Designing a minibinder for a Streptomyces esterase domain protein

The surface this binder covers is rich in arginine, with loops, strands and short helical stretches that also offer prolines and tryptophans to pack against. It belongs to an enterochelin esterase domain-containing protein from an unclassified Streptomyces. All structures and outcomes here come from computer prediction, with no experimental check.

Target sequence: MITSVPPQDAPRRPPRTARPDGVPRLREPGCRLPAPGETEEFWAAVRSSGTPLVSPDPQGSPDHRAVTFLWRGTPATRAVQVLPNKLGDPRAPEGNLMERVPGTDVWHWSLRLRHDWRGTYDFYVDEGGGPGPGTAGYWQWLRSRPRHDPLNGRTLPRRWSGAPVSYAELPAAPG

Starting binder: MTREEILNLMEILFPVKTPEEPFSPESLPRTPEERAEVEAEAREYLVEALGVSEEEFPYMMEVFFEAVDEYIAELERAEAQ

Predicted starting complex, target first:
């Protein structure tokens, strides 16, 4: 009997993702982000390490890590969301909006997670061509177009639809 | 909306999490009662949260349950061999 860890596929119906305690967001990123003028060096380092970036816990716990998701934008990029599995409130989709470092193409979103966390995640990128933010149909349009993380070569297949989903494991993850 | 776009939205409700815990056939909504539960949760997400129109929603669910039926049929053929 498995009583302490809910199985991902145990319910006969899809699990609900809404949680009263919400997403374990870090108010400050757990890693150093670049100033304008430092972005090419930053992205070179990121390509070398892979994403998401995993940093020591800012509160000092050895059982936790700061996890930073990154997206490299373009001048057309108006908004970016990241949705790690079960780490979003579907009734408040704006909670997964990434922040952009002013003056740069660096979009980021950070969580405080246990060091054994693993899961899938997608990006949803507004580069224009759809409804404007705050208008009818915006979230439907945005969430219908997942993008995998181009800075992370690990993926898992989907069953119902298109391109694979990105996958991450923290250092103590099972497996 | 295209079929692919509809299925992308539904994937959010049925995430693949890990290599060892893939999407399980046991979680598929098979009975009318199970499908009604999925439809109720999908309505809450698609219509109430994301703003999908009441006119479009039944078609989206039809597309999704057709995909589920196709997958179940595929599994049954594989088991018969």
């Amino acid at each position: 009997m498995i009583t302490s860890v809910p199985p991902q596929d145990a319910p006969r119906r899809p699990p609900r993702t809404a949680r009263p305690d919400g997403v374990p967001r870090l108010r400050e990123p757990g890693c150093r982000l670049p100033a304008p003028g430092e972005t090419e060096e930053f992205w070179a380092a990121v390509r070398s390490s892979g994403t998401p970036l995993v940093s020591p816990d800012p509160q000092g716990s050895p059982d936790h890590r700061a996890v930073t998701f990154l997206w490299r934008g373009t001048p057309a990029t108006r908004a970016v969301q990241v949705l790690p599995n079960k780490l979003g409130d579907p009734r408040a989709p704006e909670g997964n909006l990434m922040e952009r470092v002013p003056g740069t193409d660096v979009w980021h979103w950070s969580l405080r997670l246990r060091h054994d966390w693993r899961g899938t995640y997608d990006f949803y990128v507004d580069e224009g061509g759809g409804p404007g933010p705050g208008t009818a149909g915006y979230w439907q349009w945005l969430r219908s177009r997942p993008r995998h993380d181009p800075l992370n070569g690990r993926t898992l297949p989907r069953r119902w639809s298109g391109a694979p989903v990105s996958y991450a494991e923290l250092p103590a993850a099972p497996g | 909306m295209t079929r692919e776009e509809i299925l992308n939205l539904m994937e959010i409700l049925f995430p693949v999490k890990t290599p060892e815990e893939p999407f399980s056939p046991e979680s598929l909504p098979r009975t009318p009662e199970e499908r009604a539960e999925v439809e109720a949760e999908a309505r809450e997400y698609l219509v109430e949260a994301l703003g999908v129109s009441e006119e479009e929603f039944p078609y989206m669910m039809e597309v999704f349950f057709e995909a589920v039926d196709e997958y179940i049929a595929e599994l049954e053929r594989a088991e018969a061999q």

The binder has 81 residues, with three helices and a long loop after the first. Each design edits the baseline, the best design so far, and is compared with it.

Is binding gained or reduced with E5A/E20K/F23W? Prediction: neither, it is about the same. On helix 1, A5 gives up a salt bridge to target R145. In the loop, K20 trades a salt bridge to target R118 for a backbone hydrogen bond with target G175, while W23 extends its packing from target W160 to R159. The new contacts may offset the lost ones. The baseline stays.

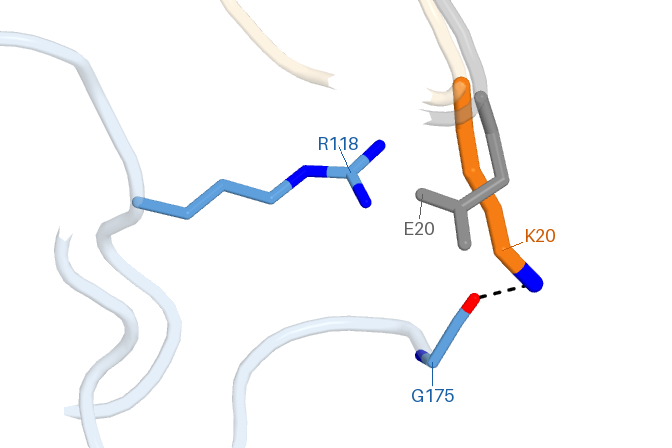
E20K with target R118 and G175, showing the old side chain in gray, the new one in orange and target residues in blue. In every panel, a dashed line is a polar contact in that particular model; only those that persist from model to model count as bonds in the text.

Is E41W/G51Q likely to hurt the interaction? Prediction: no, it probably stays the same. On helix 2, W41 loses the salt bridge to target R13 but lies against target P14 and R16, a reasonable setting for a flat ring. Q51 only grazes the target around Q140. Neither edit is kept.

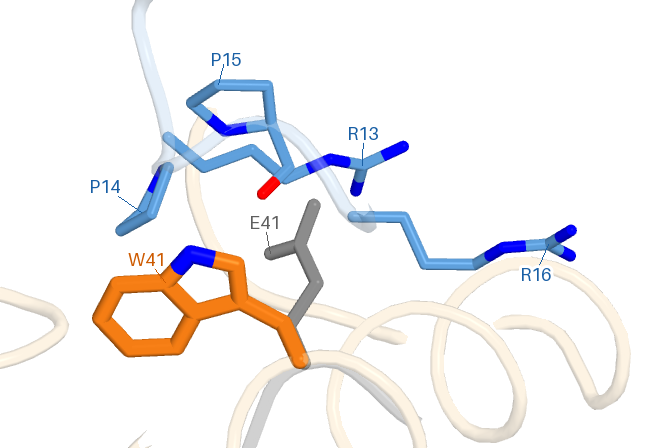
E41W with target R13, P14 and R16.

What is the expected effect of E21L/F23H/Y71W on binding? Prediction: little or none. Loop position 21 makes no lasting contact before or after. H23 lets go of target W160, while W71 on helix 3 adds W160 to its contact with target R159. The binder shifts, and one ring may be covering for the other. The baseline is unchanged.

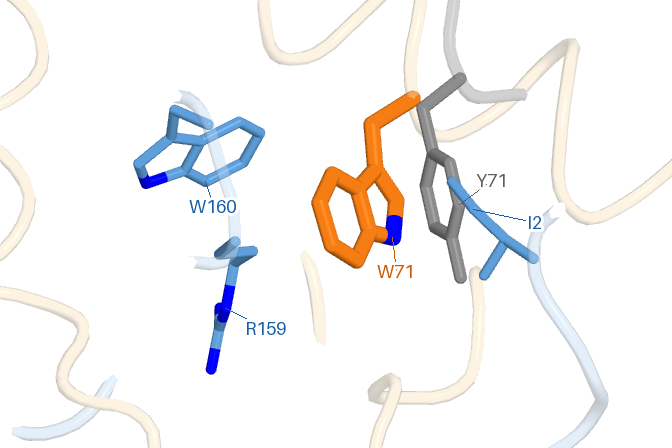
Y71W with target R159 and W160.

Does L9I/E11K/E44K strengthen or weaken binding? Prediction: it weakens it. On helix 1, I9 retains the packing on target R143 and S144. K11 finds target D122 and Y124 but loses glutamate's hydrogen bonds to the target backbone from R159 to S161, and brings a positive charge near R158. On helix 2, K44 replaces salt bridges to target R16 and R91 with a like charge beside R91. The binder shifts, plausibly through repulsion, and the edits are dropped.

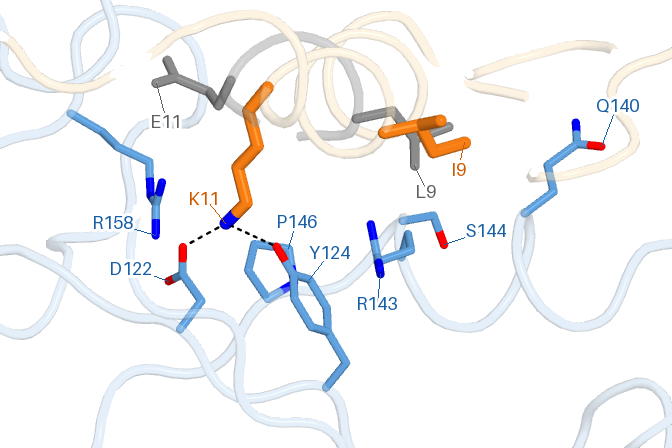
E11K and L9I with target D122, Y124, R143, S144 and R158.

Should we expect E21A/A49R/E56Y to harm the interaction? Prediction: yes, it likely does. A21 merely brushes target K86. On helix 2, the small A49 becomes an arginine pressed against target R91, and on helix 3, Y56 loses a hydrogen bond to target Q140. The binder moves and its L50 leaves target W139. Like charges crowding together are a possible cause, though the edits cannot be separated. The baseline stands.

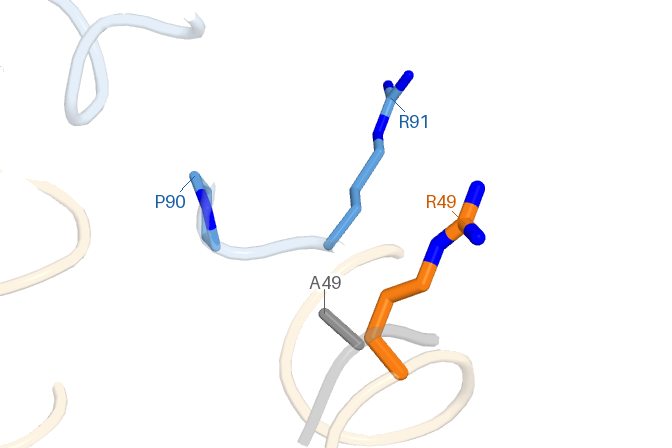
A49R with target P90 and R91.

What should E5K/L9R/Y71L do to binding? Prediction: diminish it greatly. No reliable placement of the binder emerges, so only the old contacts can guide us. E5 pairs with target R145, L9 rests on target R143 and S144, and Y71 lies on target R159. Putting two positive side chains opposite arginines may well be the trouble. These edits are discarded.

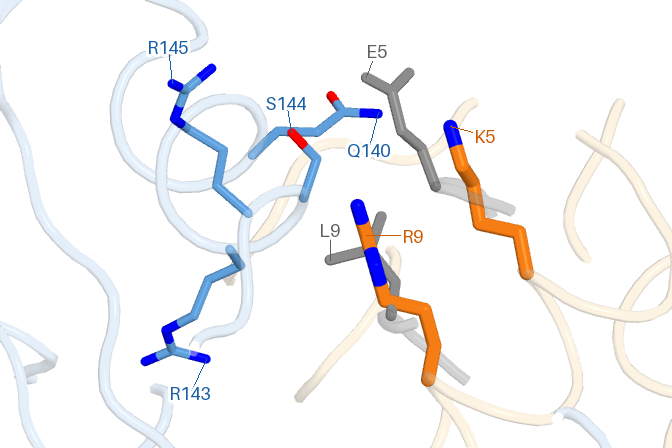
L9R and E5K with target Q140, R143, S144 and R145.

Is binding gained or lost with E20N/Y71E? Prediction: neither, it holds roughly level. N20 keeps hold of target R118 through a hydrogen bond in place of a salt bridge, while E71 swaps ring packing on target R159 for a salt bridge. Both arginines still have suitable partners, which may be why so little changes. The baseline stays.

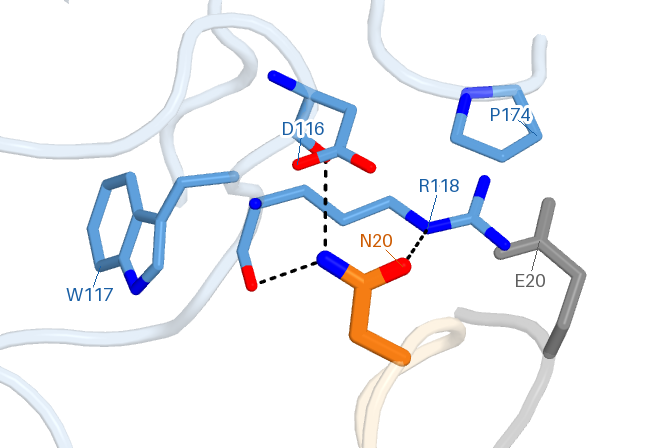
E20N with target R118 and its neighbours, the old binder overlaid on the new pose.

Is V16P/F23G likely to hurt the interaction? Prediction: no, it should actually help. In the loop, P16 packs on target V165, where valine touched L156 and made a backbone hydrogen bond to T120. G23 gives up the contact with target W160. Elsewhere, binder E11 gains a salt bridge to target R158, and the backbone of binder P15 bonds to target R159. A stiff proline and a flexible glycine may let the loop settle differently, but neither can be credited alone. This becomes the baseline.

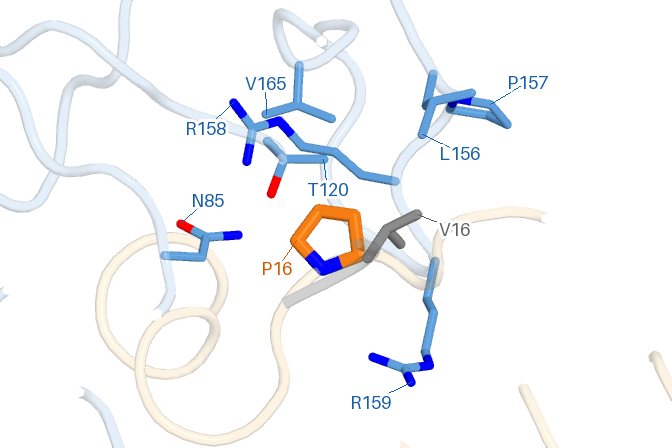
V16P with target T120, L156, R159 and V165.

What effect is expected from E41M/Y71W? Prediction: weaker binding. In this baseline, E41 forms a salt bridge with target R16. M41 packs on target P14 and R16 but cannot pair charges. W71 only skims target R159 and W160, where tyrosine packed on both. The binder shifts, and its P15 loses the bond to target R159. Either edit could be responsible, and neither is kept.

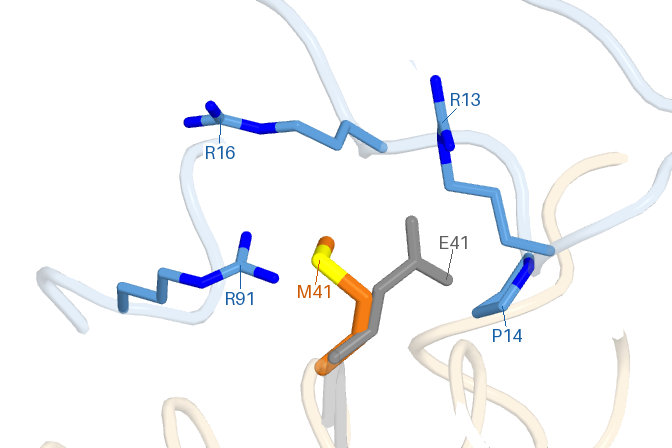
E41M with target R13, P14 and R16.

Does binding rise or fall with L9E/E11R/I12V? Prediction: it falls sharply. E9 makes a salt bridge with target R143 in place of leucine's packing. R11 forms hydrogen bonds but loses the charge pairing with target R158. The shorter V12 touches target Y124 instead of T17, L83 and P90. The binder shifts, and its L7 and N8 lose their holds on target W160 and S144. One new salt bridge seems poor compensation for unseating helix 1. The baseline remains.

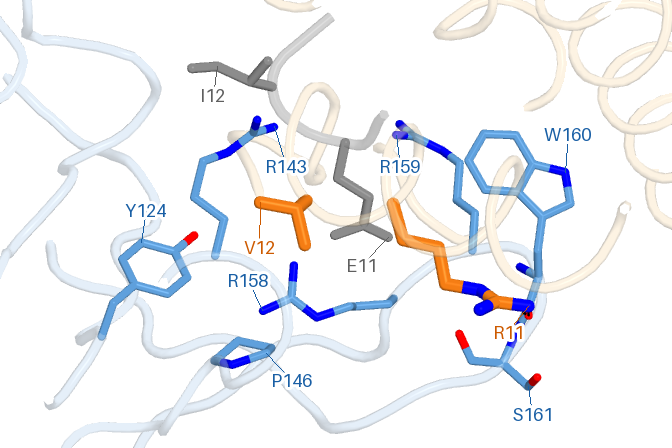
E11R and I12V with target Y124, R158 and S161.

Would V38I/Y71E damage the interaction? Prediction: no, it probably stays much as it is. On helix 2, I38 reaches just far enough to brush target R16. E71 forms a salt bridge with target R159 and a hydrogen bond with W160, again suggesting that an acid can stand in for the ring here. The edits are not carried forward.

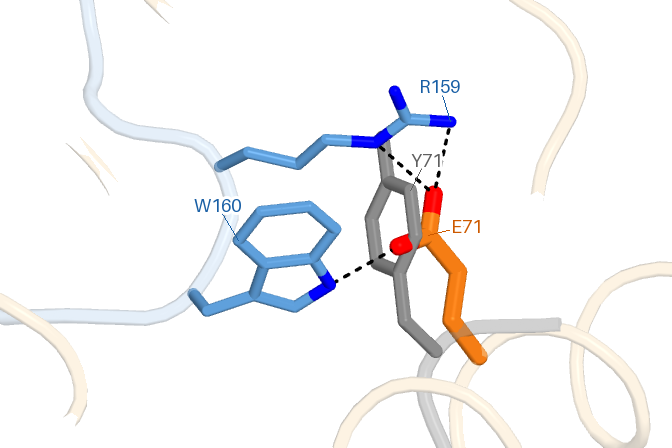
Y71E with target R159 and W160.

How is E41Y/L50A expected to affect binding? Prediction: it should diminish it. Y41 packs on target R13 and gives up the salt bridge to R16. A50 is too short to reproduce leucine's packing on target W139. The binder shifts, and its P16 leaves target V165. Since a large ring at 41 was tolerated earlier, the lost leucine is a reasonable suspect, though not a proven one. The baseline stays.

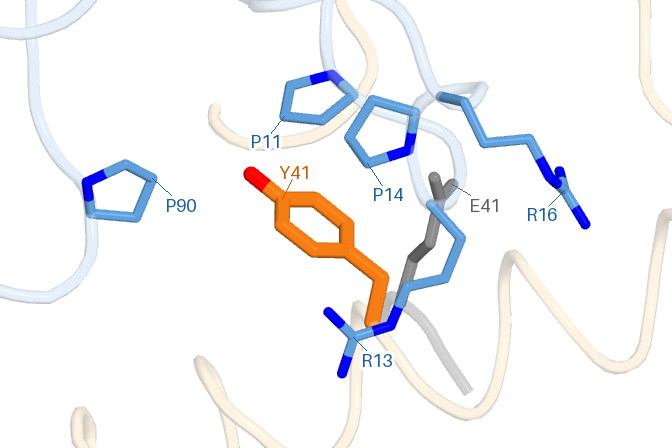
E41Y with target R13, P14 and R16.

Is binding gained or reduced with N8S/F64T? Prediction: reduced. On helix 1, S8 still touches target S144 and P146 but lacks asparagine's hydrogen bond to the S144 backbone. On helix 3, T64 loses the phenylalanine's contact with target W160, and binder Y71 comes off that tryptophan too. Both smaller side chains seem to lack the necessary reach, and both edits are dropped.

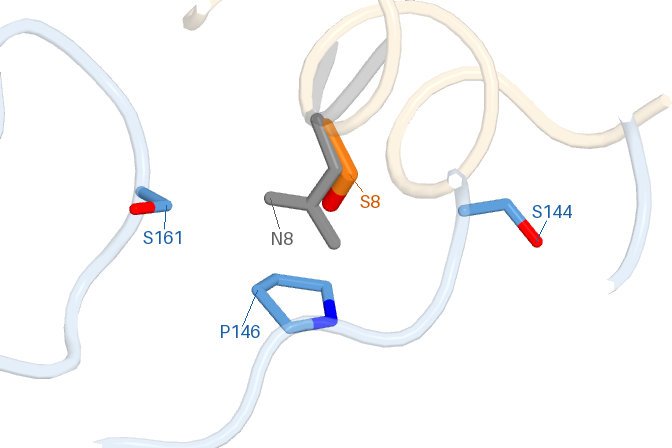
N8S with target S144, P146 and S161.

Is E41D/F64T likely to weaken the interaction? Prediction: yes, it probably does. D41 keeps the negative charge but pairs with target R19 instead of R16, and T64 again makes no lasting contact. The binder shifts and loses loop contacts with target N85, R118 and V165. Two setbacks sharing F64T suggest that the ring against target W160 matters, although that edit is never tested alone. The baseline holds.

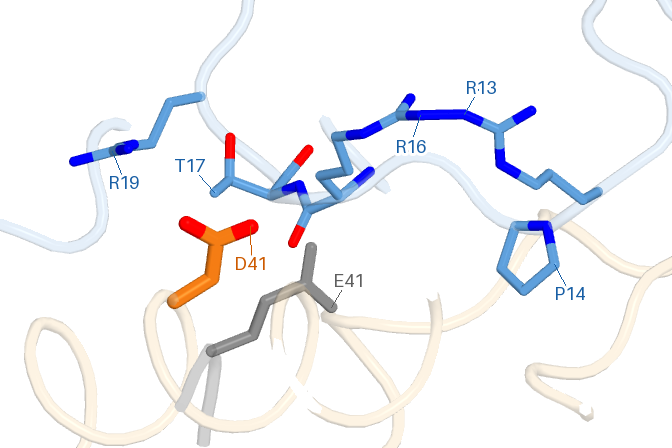
E41D with target R16, T17 and R19.

What is the expected effect of E21K/G23Y/Y71W? Prediction: enhanced binding. K21 gives up a salt bridge to target K86. Y23 packs on target R158 and R159 and hydrogen-bonds to the R159 backbone, where glycine offered no lasting contact. W71 keeps the packing on target R159 and W160. The binder shifts, and its P16 gains target T120 and L156. Aromatic rings sit well against arginine, and since Y71W brought no gain in earlier combinations, Y23 is a plausible contributor, though it is not isolated. These edits are kept.

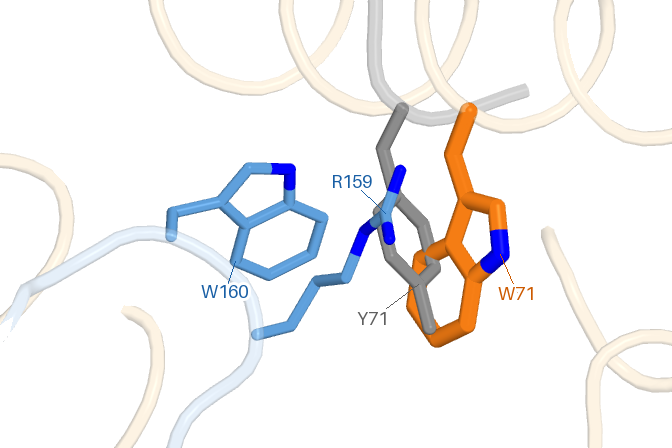
Y71W with target R159 and W160.

That design is the best overall. It carries V16P/E21K/F23Y/Y71W relative to the start and is predicted to bind better, with a confidently modelled interface.

Final binder: MTREEILNLMEILFPPKTPEKPYSPESLPRTPEERAEVEAEAREYLVEALGVSEEEFPYMMEVFFEAVDEWIAELERAEAQ

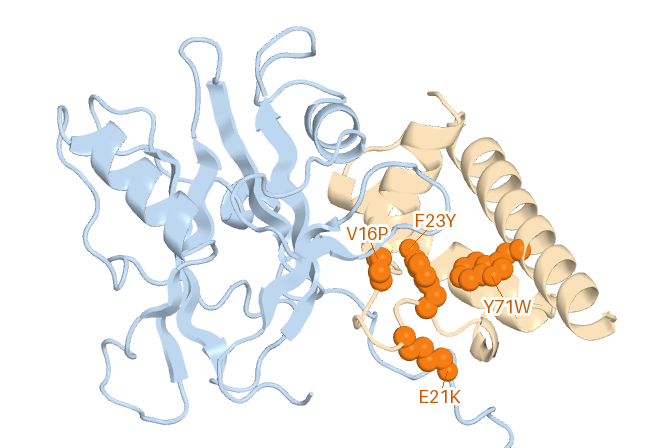
The final complex, with the target in pale blue, the binder in pale orange and side chains that differ from the start as orange spheres.

So what does this target want? The predictions favor a binder that grips the target loop from R158 to S161. Binder L7, F64, A67 and V68 give target W160 a hydrophobic seat, and acidic E11 and E74 pair with target R158 and R159. Tyrosine at binder position 23 adds packing and a hydrogen bond, while position 71 tolerates an aromatic ring or glutamate.

Along helix 1, they favor asparagine at 8 for bonding to the target S144 backbone, and hydrophobic L9 and I12 against target R143 and L83. In the binder loop, prolines at 16 and 19 cover target L156, V165 and Y167. On helix 2, they favor a full-sized hydrophobic side chain at 50 against target W139. Because the edits come in groups, these preferences are inferences.

The predictions argue against positive charges facing target R91, R143 and R158, against charging binder position 9, and against shrinking binder N8, I12, L50 or F64. Salt bridges are not all equally valuable: those at binder positions 5, 20 and 21 can go without a net predicted loss in some combinations, whereas both designs that replace E11 with a positive residue fare worse.